# Editing an antibody Fv against an EexN family lipoprotein

The target is an EexN family lipoprotein from Salmonella enterica: MLNNEKNKHYYTHLFFCIGITGCEDKTSVDWYVNHHNEMISKYTKCLLAKSWDDITCQNARSAINLEADKPDVRNGVIEARRQVMNRAMKGGDL

The starting Fv, numbered sequentially along each chain: VH: EVQLLESGGGLVQPGGSLRLSCAASGFTFSSYDMNWVRQAPGKGLEWVSSISGSGGSTYYADSLKGRFTISRDNSKNTLYLQMNSLRAEDTAVYYCARDTFYVLTIWGQGTLVTVSS VL: QSVLTQPPSASGTPGQRVTISCTGTSSKVWIPYDISWYQQLPGTAPKLLIYGNDKRPSGVPNRFSGSKSGTSASLAISGLRSEDFADYYCGTWDENHPDTVFGGGTRLEIK

Here is the predicted structure of the unmutated complex.
């Protein structure tokens, strides 16, 4: 059915979104814009992994940029960065 | 003791190439992202490039225009910077620095690169 | 132009307290980045002095302190000593810039 990763991704979005309630690409920019808790959770994982060449991390970052004027997003970013720093402190490197 | 030691700097003509090395000791090298930072004589610090602990991800300052390549050999605990098509503005002390969660925690002593006729 | 702006110089006398500012040039929504401070003594490599806006790594005396409010961060040095003559750089990471960004540096003179 799907013949490569690009076509597989496209059909996955279309197929699940057409036929089933709640079927969404939960890694898209549009999805993260509407799901701030999941956006911040993904952002935190990306910070810890430094995986900024990953498209899903780029999408979470883009959604944060679009929503950055909202207090829950600003506070979430602050907390995510604090968690990363606390990991560095507990590792004894600082 | 955690240490970083750069080498490979020297005098090179414009258009030439040079490879810098940074020998790491006292920590698990492969667990840390690494950076190159340079400082032109009398100037401030300028980030050059970074590489993930595994070597799978690399990042470069836009001003380099693809002339530099960062790499690492985790079996030798060594970070590298291949510099090609060198220009006078590349004259600087080059530092390697260990990255701990977006903070440059350990710095080497630097190695001087002079690009001059 | 640097994303982070520092005064090019500062001065104080032994025993005094001095502050060095570091201000984000973009006042937009990315202001809450964590600031690090680096000390560079003459002829030496930079050394981490402050991380996470206000935290000291092991071995840094508590007369060095950091703070941040809004778009502005400060390094404070109390009980100034002649050996504090150095260049001081703030730095941050911004995911819109691929890695570390430095301020232009502040040369602290002890008079």

All structures and binding effects here are computed predictions, not laboratory measurements.

## The target's C-terminal end and heavy CDR3

By the model's reckoning, heavy T105→Y + light Y51→R + light N96→D binds more weakly than the starting design. Originally, heavy T105 touches target L94, light Y51 lies against target M85, M89 and L94, and light N96 hydrogen-bonds to target N65. Arginine may suit that hydrophobic patch poorly, but the variant has no reliable pose to check.

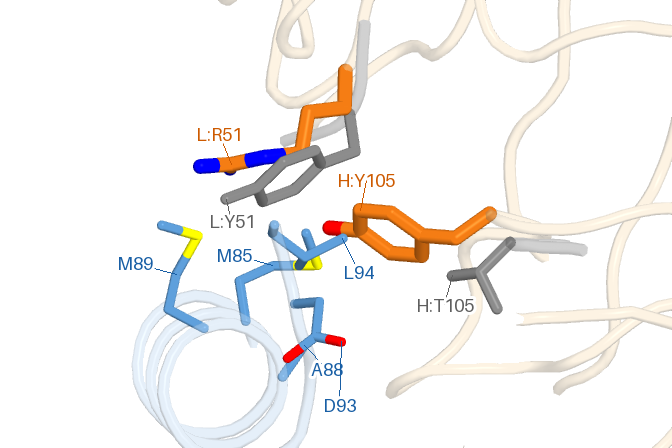
Light Y51→R + heavy T105→Y near target M85, M89 and L94, with old side chains gray, new ones orange and target residues blue. Only one of the repeated predictions is pictured each time, with dashes for its possible hydrogen bonds; the text follows the consensus of the predictions, so the two can differ.

After heavy F101→W + light P32→A + light P57→A, the binder is predicted to bind tighter and becomes the running best. The larger heavy-chain ring keeps target L48, V84 and A88 and trades R87 for K50. Light A32 reaches target V77 as well as I78, while light 57 gives up a marginal contact. Broader nonpolar packing may explain the gain, though no edit is isolated.

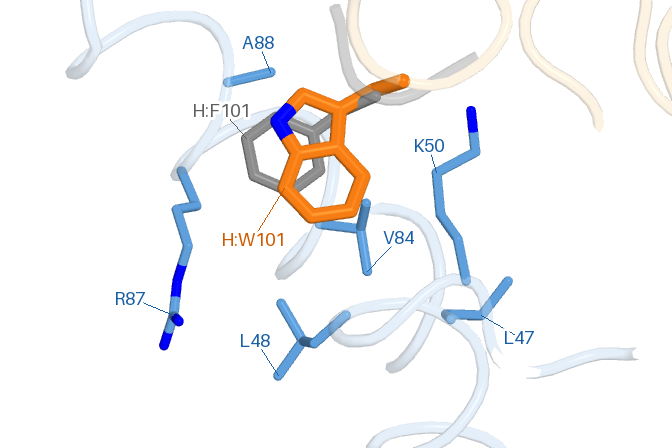
Heavy F101→W among target L48, K50, V84, R87 and A88.

For heavy Y102→G + light Y51→W, the computed consequence for binding is a large loss. Glycine removes a side chain that rests on target K50 and hydrogen-bonds to W52, and tryptophan may crowd target M85, M89 and L94. The model cannot place this variant with confidence.

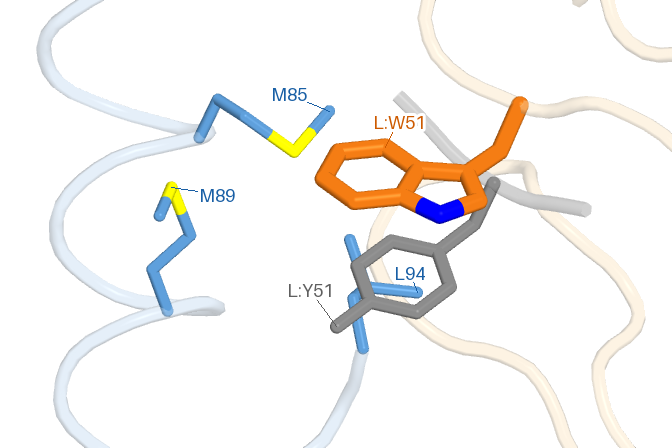
Light Y51→W beside target M85, M89 and L94.

The model rates heavy S57→V + heavy Y102→D + light A32→D far weaker than the running best, with no dependable pose. Valine cannot make serine's hydrogen bond to target D53, the heavy 102 ring disappears, and light 32 brings charge to nonpolar target V77 and I78. Any of these could hurt.

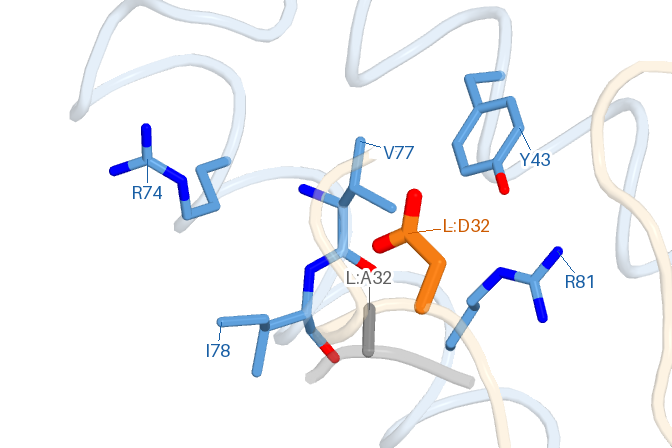
Light A32→D, laid onto the earlier design's pose, near target V77 and I78.

## The light-chain loops around target R81

After light V29→I + light E95→D, predicted binding is far tighter, and this design becomes the running best. Both positions keep their partners: light 29 touches target A68 and V77, while light 95 hydrogen-bonds to target Y43 and R61 and forms a salt bridge with R81. Heavy Y102 also regains target L47. A bulkier hydrophobe and a shorter acid may fit more snugly, but the contacts do not settle it.

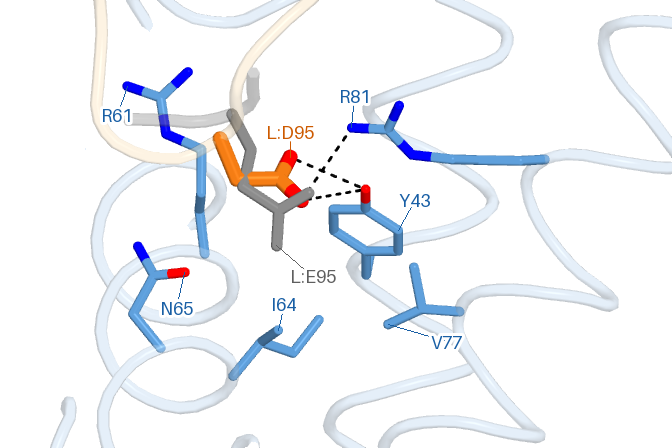
Light E95→D among target Y43, R61 and R81.

Light Y33→E + light D95→I brings a large predicted loss in binding. Light 33 leaves target R81 for I78, and isoleucine forfeits both the salt bridge to target R81 and the hydrogen bond to Y43. New packing on target I64 apparently cannot compensate.

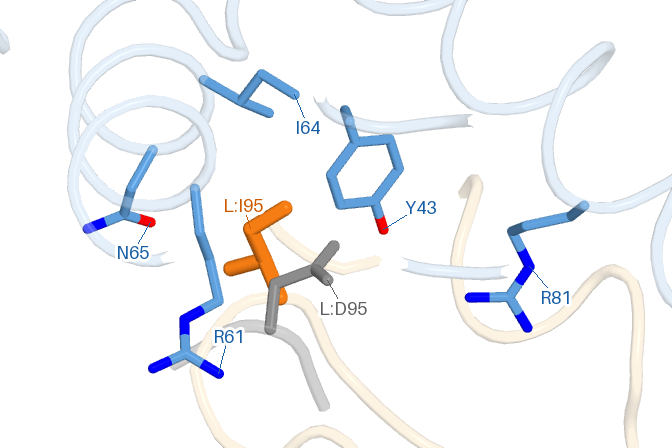
Light D95→I among target Y43, R61, I64 and R81.

As modelled, heavy T58→N + light Y33→W is a weaker binder than the running best. Neither residue at heavy 58 holds the target steadily. Tryptophan only grazes target R81, where tyrosine packed, and light I29 loses target V77, suggesting that the bigger ring fits poorly.

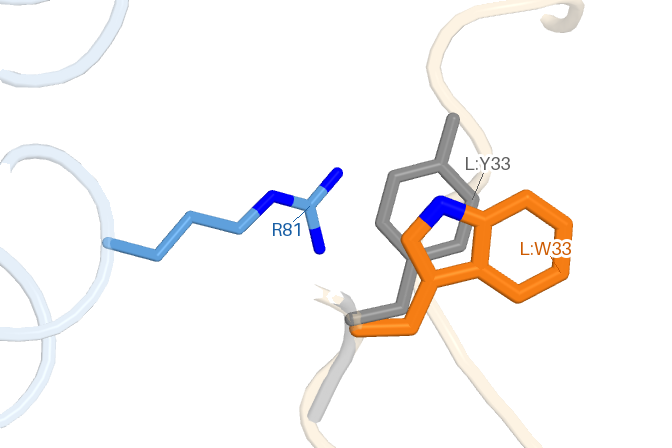
Light Y33→W beside target R81.

## The target's K50–D53 loop and C-terminal tail

After heavy G56→Y + heavy Y59→V + heavy Y102→H, the binder is expected to bind far more loosely. Heavy Y59 had hydrogen-bonded to the backbone of target W52 and D53, and heavy Y102 to target L47 and W52. None of the new residues makes steady contact, the pose shifts, and heavy D99 loses its salt bridge to target K50. The original tyrosines may anchor this side.

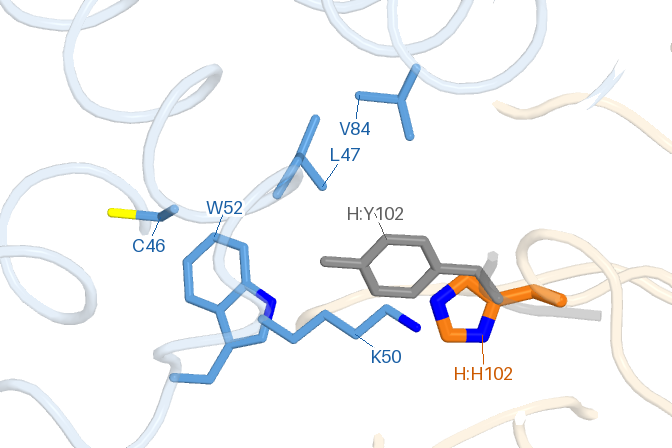
Heavy Y102→H near target L47, K50 and W52.

For light Y51→Q alone, the predicted consequence is a loss of affinity. This framework tyrosine lies against target M85 and L94, whereas glutamine merely brushes A88. Heavy T100, heavy T105 and light S58 also lose target L94, so the ring probably helps seat the tail.

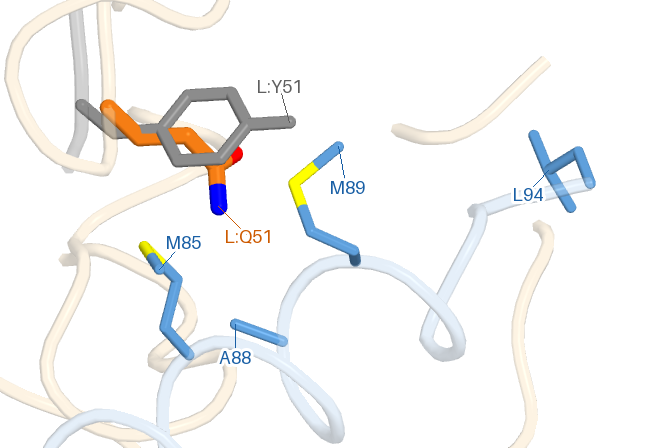
Light Y51→Q near target M85, A88 and L94.

By the model's reckoning, heavy D99→E + heavy W101→F + light D95→E binds about as well as the running best, which stays. The acids keep their salt bridges to target K50 and R81, and phenylalanine covers the same target L48, V84, R87 and A88. Undoing light 95 at little apparent cost hints that light I29 mattered more in their shared gain.

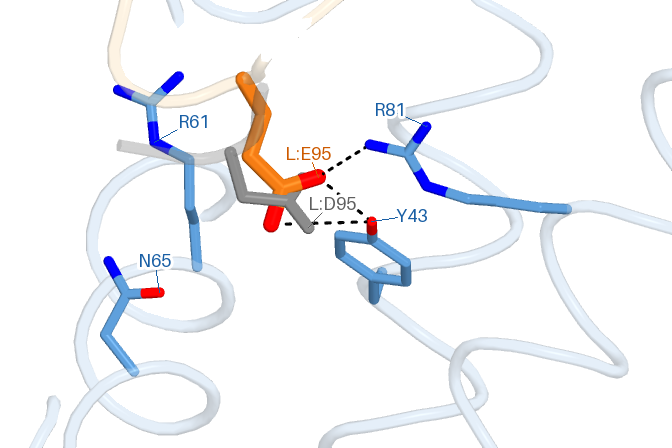
Light D95→E among target Y43, R61 and R81.

After heavy D33→L + heavy Y59→Q, modelled binding is looser. Leucine still touches target K50 but cannot pair with its charge. Glutamine still touches target W52 and D53 but lacks tyrosine's hydrogen bonds to their backbone. This loop seems to need polar partners as well as packing.

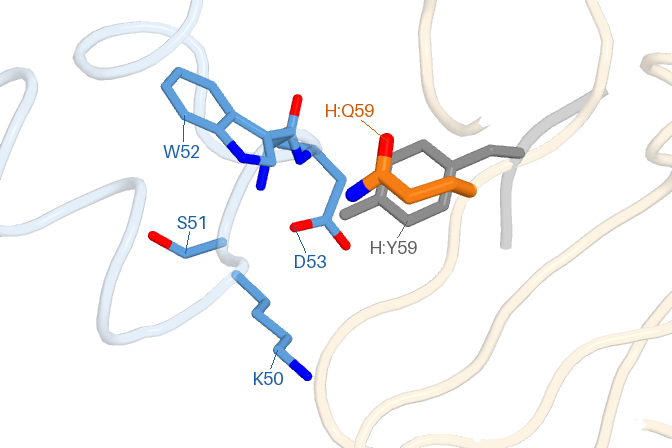
Heavy Y59→Q beside target W52 and D53.

## The surface around target N65 and A68

Heavy S57→A + light D95→Y produces a computed loss in binding. Alanine drops the hydrogen bond to target D53, and tyrosine leaves target Y43, R61 and R81 to bond with N65. That bond seems a poor exchange for the polar contacts surrendered.

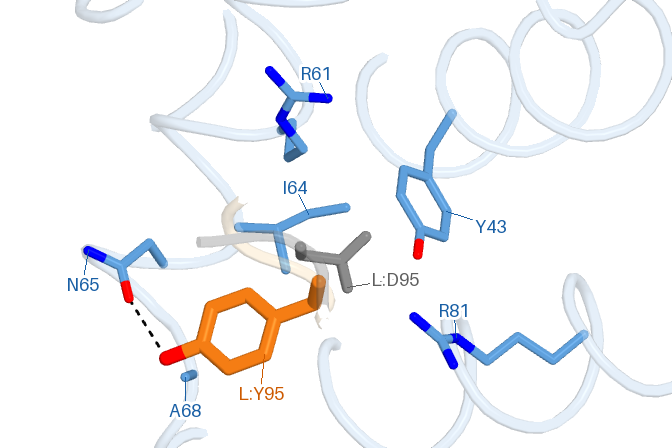
Light D95→Y near target Y43, N65 and R81.

The model rates light I29→S a far weaker binder than the running best. Isoleucine nestles against target A68 and V77, while small, polar serine scarcely reaches A68. Because the edit stands alone, it is good evidence that this spot favors hydrophobic bulk.

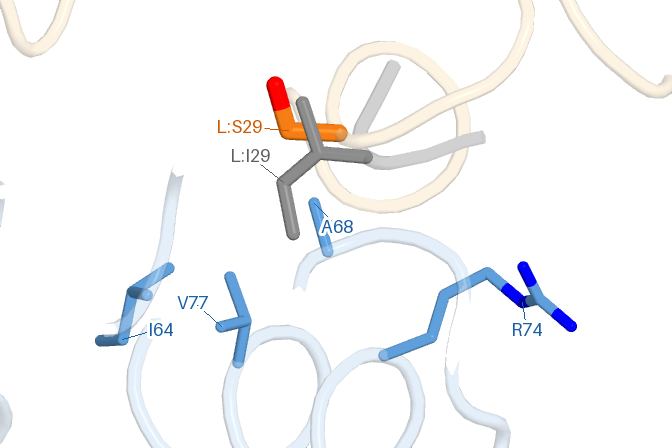
Light I29→S near target A68 and V77.

## Both CDR3 loops and their neighbors

After heavy T58→D + heavy T100→D + light G52→L, predicted binding is far looser. Heavy 100 leaves target D93 and L94, perhaps because the two aspartates repel. Heavy 58 still makes no steady contact, but its neighbor heavy Y59 loses target D53. Light L52 gains target M85 without rescuing the design.

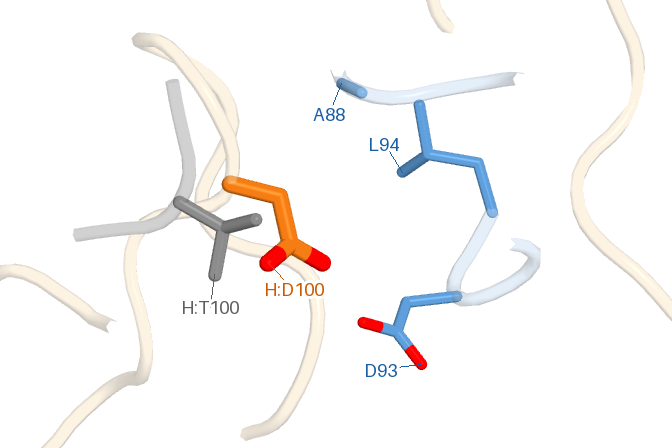
Heavy T100→D near target A88, D93 and L94.

For light P98→G, the predicted consequence is a gain in binding, making this the running best. Proline has no lasting contact and glycine only skims target R61, so direct contacts explain little. A more flexible loop may let the interface settle: heavy R98 gains a salt bridge to target D93, and light Y51 reaches target M89.

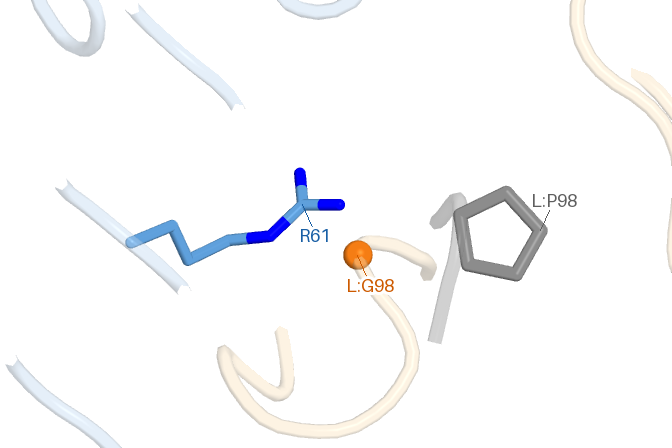
Light P98→G near target R61.

As modelled, heavy W101→G + light I31→V + light A32→M roughly matches the running best and is not carried forward. Glycine gives up tryptophan's broad packing, but heavy T100 picks up target A88 and M89, heavy V103 meets target M85, and both edited light residues settle against target R74. These gains may offset the missing ring.

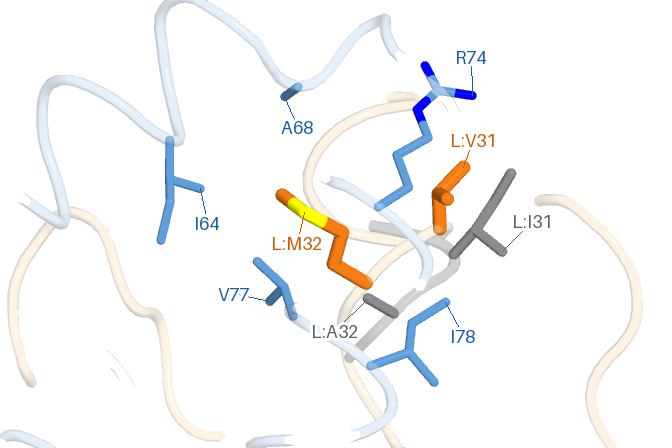
Light A32→M + light I31→V near target R74, V77 and I78.

After heavy Y102→P + light D94→E, the binder is expected to bind far more loosely. Proline touches target V84 and M85 but loses tyrosine's hydrogen bonds to L47 and W52, and heavy Y59 loses its bonds to the target backbone. Light 94 had only a glancing contact with target R81, so the heavy edit is the likelier cause.

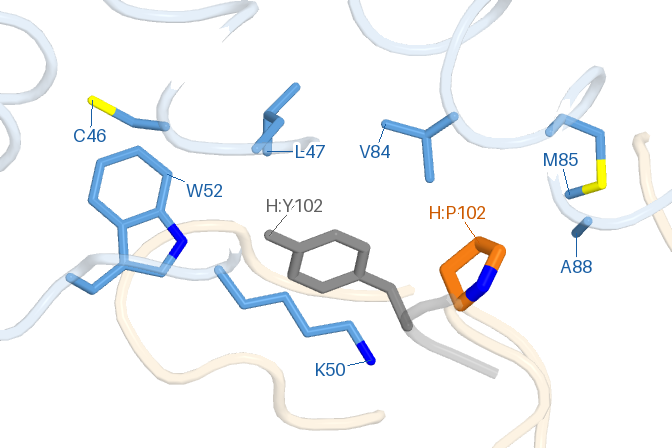
Heavy Y102→P near target L47, W52, V84 and M85.

## The whole interface

The overall best carries heavy F101→W + light V29→I + light P32→A + light P57→A + light E95→D + light P98→G. It is predicted to bind far better than the start, with a confidently modelled interface.

Its sequence: VH: EVQLLESGGGLVQPGGSLRLSCAASGFTFSSYDMNWVRQAPGKGLEWVSSISGSGGSTYYADSLKGRFTISRDNSKNTLYLQMNSLRAEDTAVYYCARDTWYVLTIWGQGTLVTVSS VL: QSVLTQPPSASGTPGQRVTISCTGTSSKIWIAYDISWYQQLPGTAPKLLIYGNDKRASGVPNRFSGSKSGTSASLAISGLRSEDFADYYCGTWDDNHGDTVFGGGTRLEIK

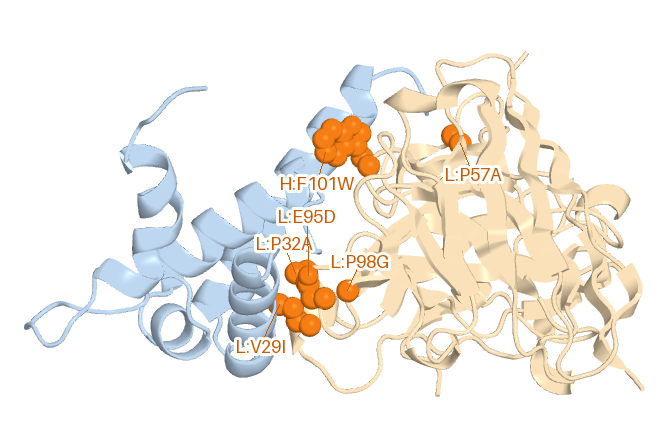
The final complex, with the target pale blue, the binder pale orange and side chains that differ from the start as orange spheres.

On the light chain, the predictions favor a branched hydrophobe at 29 for target A68 and V77, tyrosine at 33 for target R81, and an acid at 95 for target Y43 and R81. They also favor light Y51 against target M85, M89 and L94, and glycine over proline at light 98.

On the heavy chain, they favor acids at 33 and 99 for target K50, and hydrogen bonds from S57, Y59 and Y102 to the target's L47–D53 stretch. Heavy 101 accepts either tryptophan or phenylalanine, and even glycine alongside other edits.

The predictions argue against serine at light 29 and glutamine at light 51. Less directly, since these edits always come with others, they also disfavor an acid at heavy 100, an uncharged residue at light 95, and every tested replacement of heavy Y102.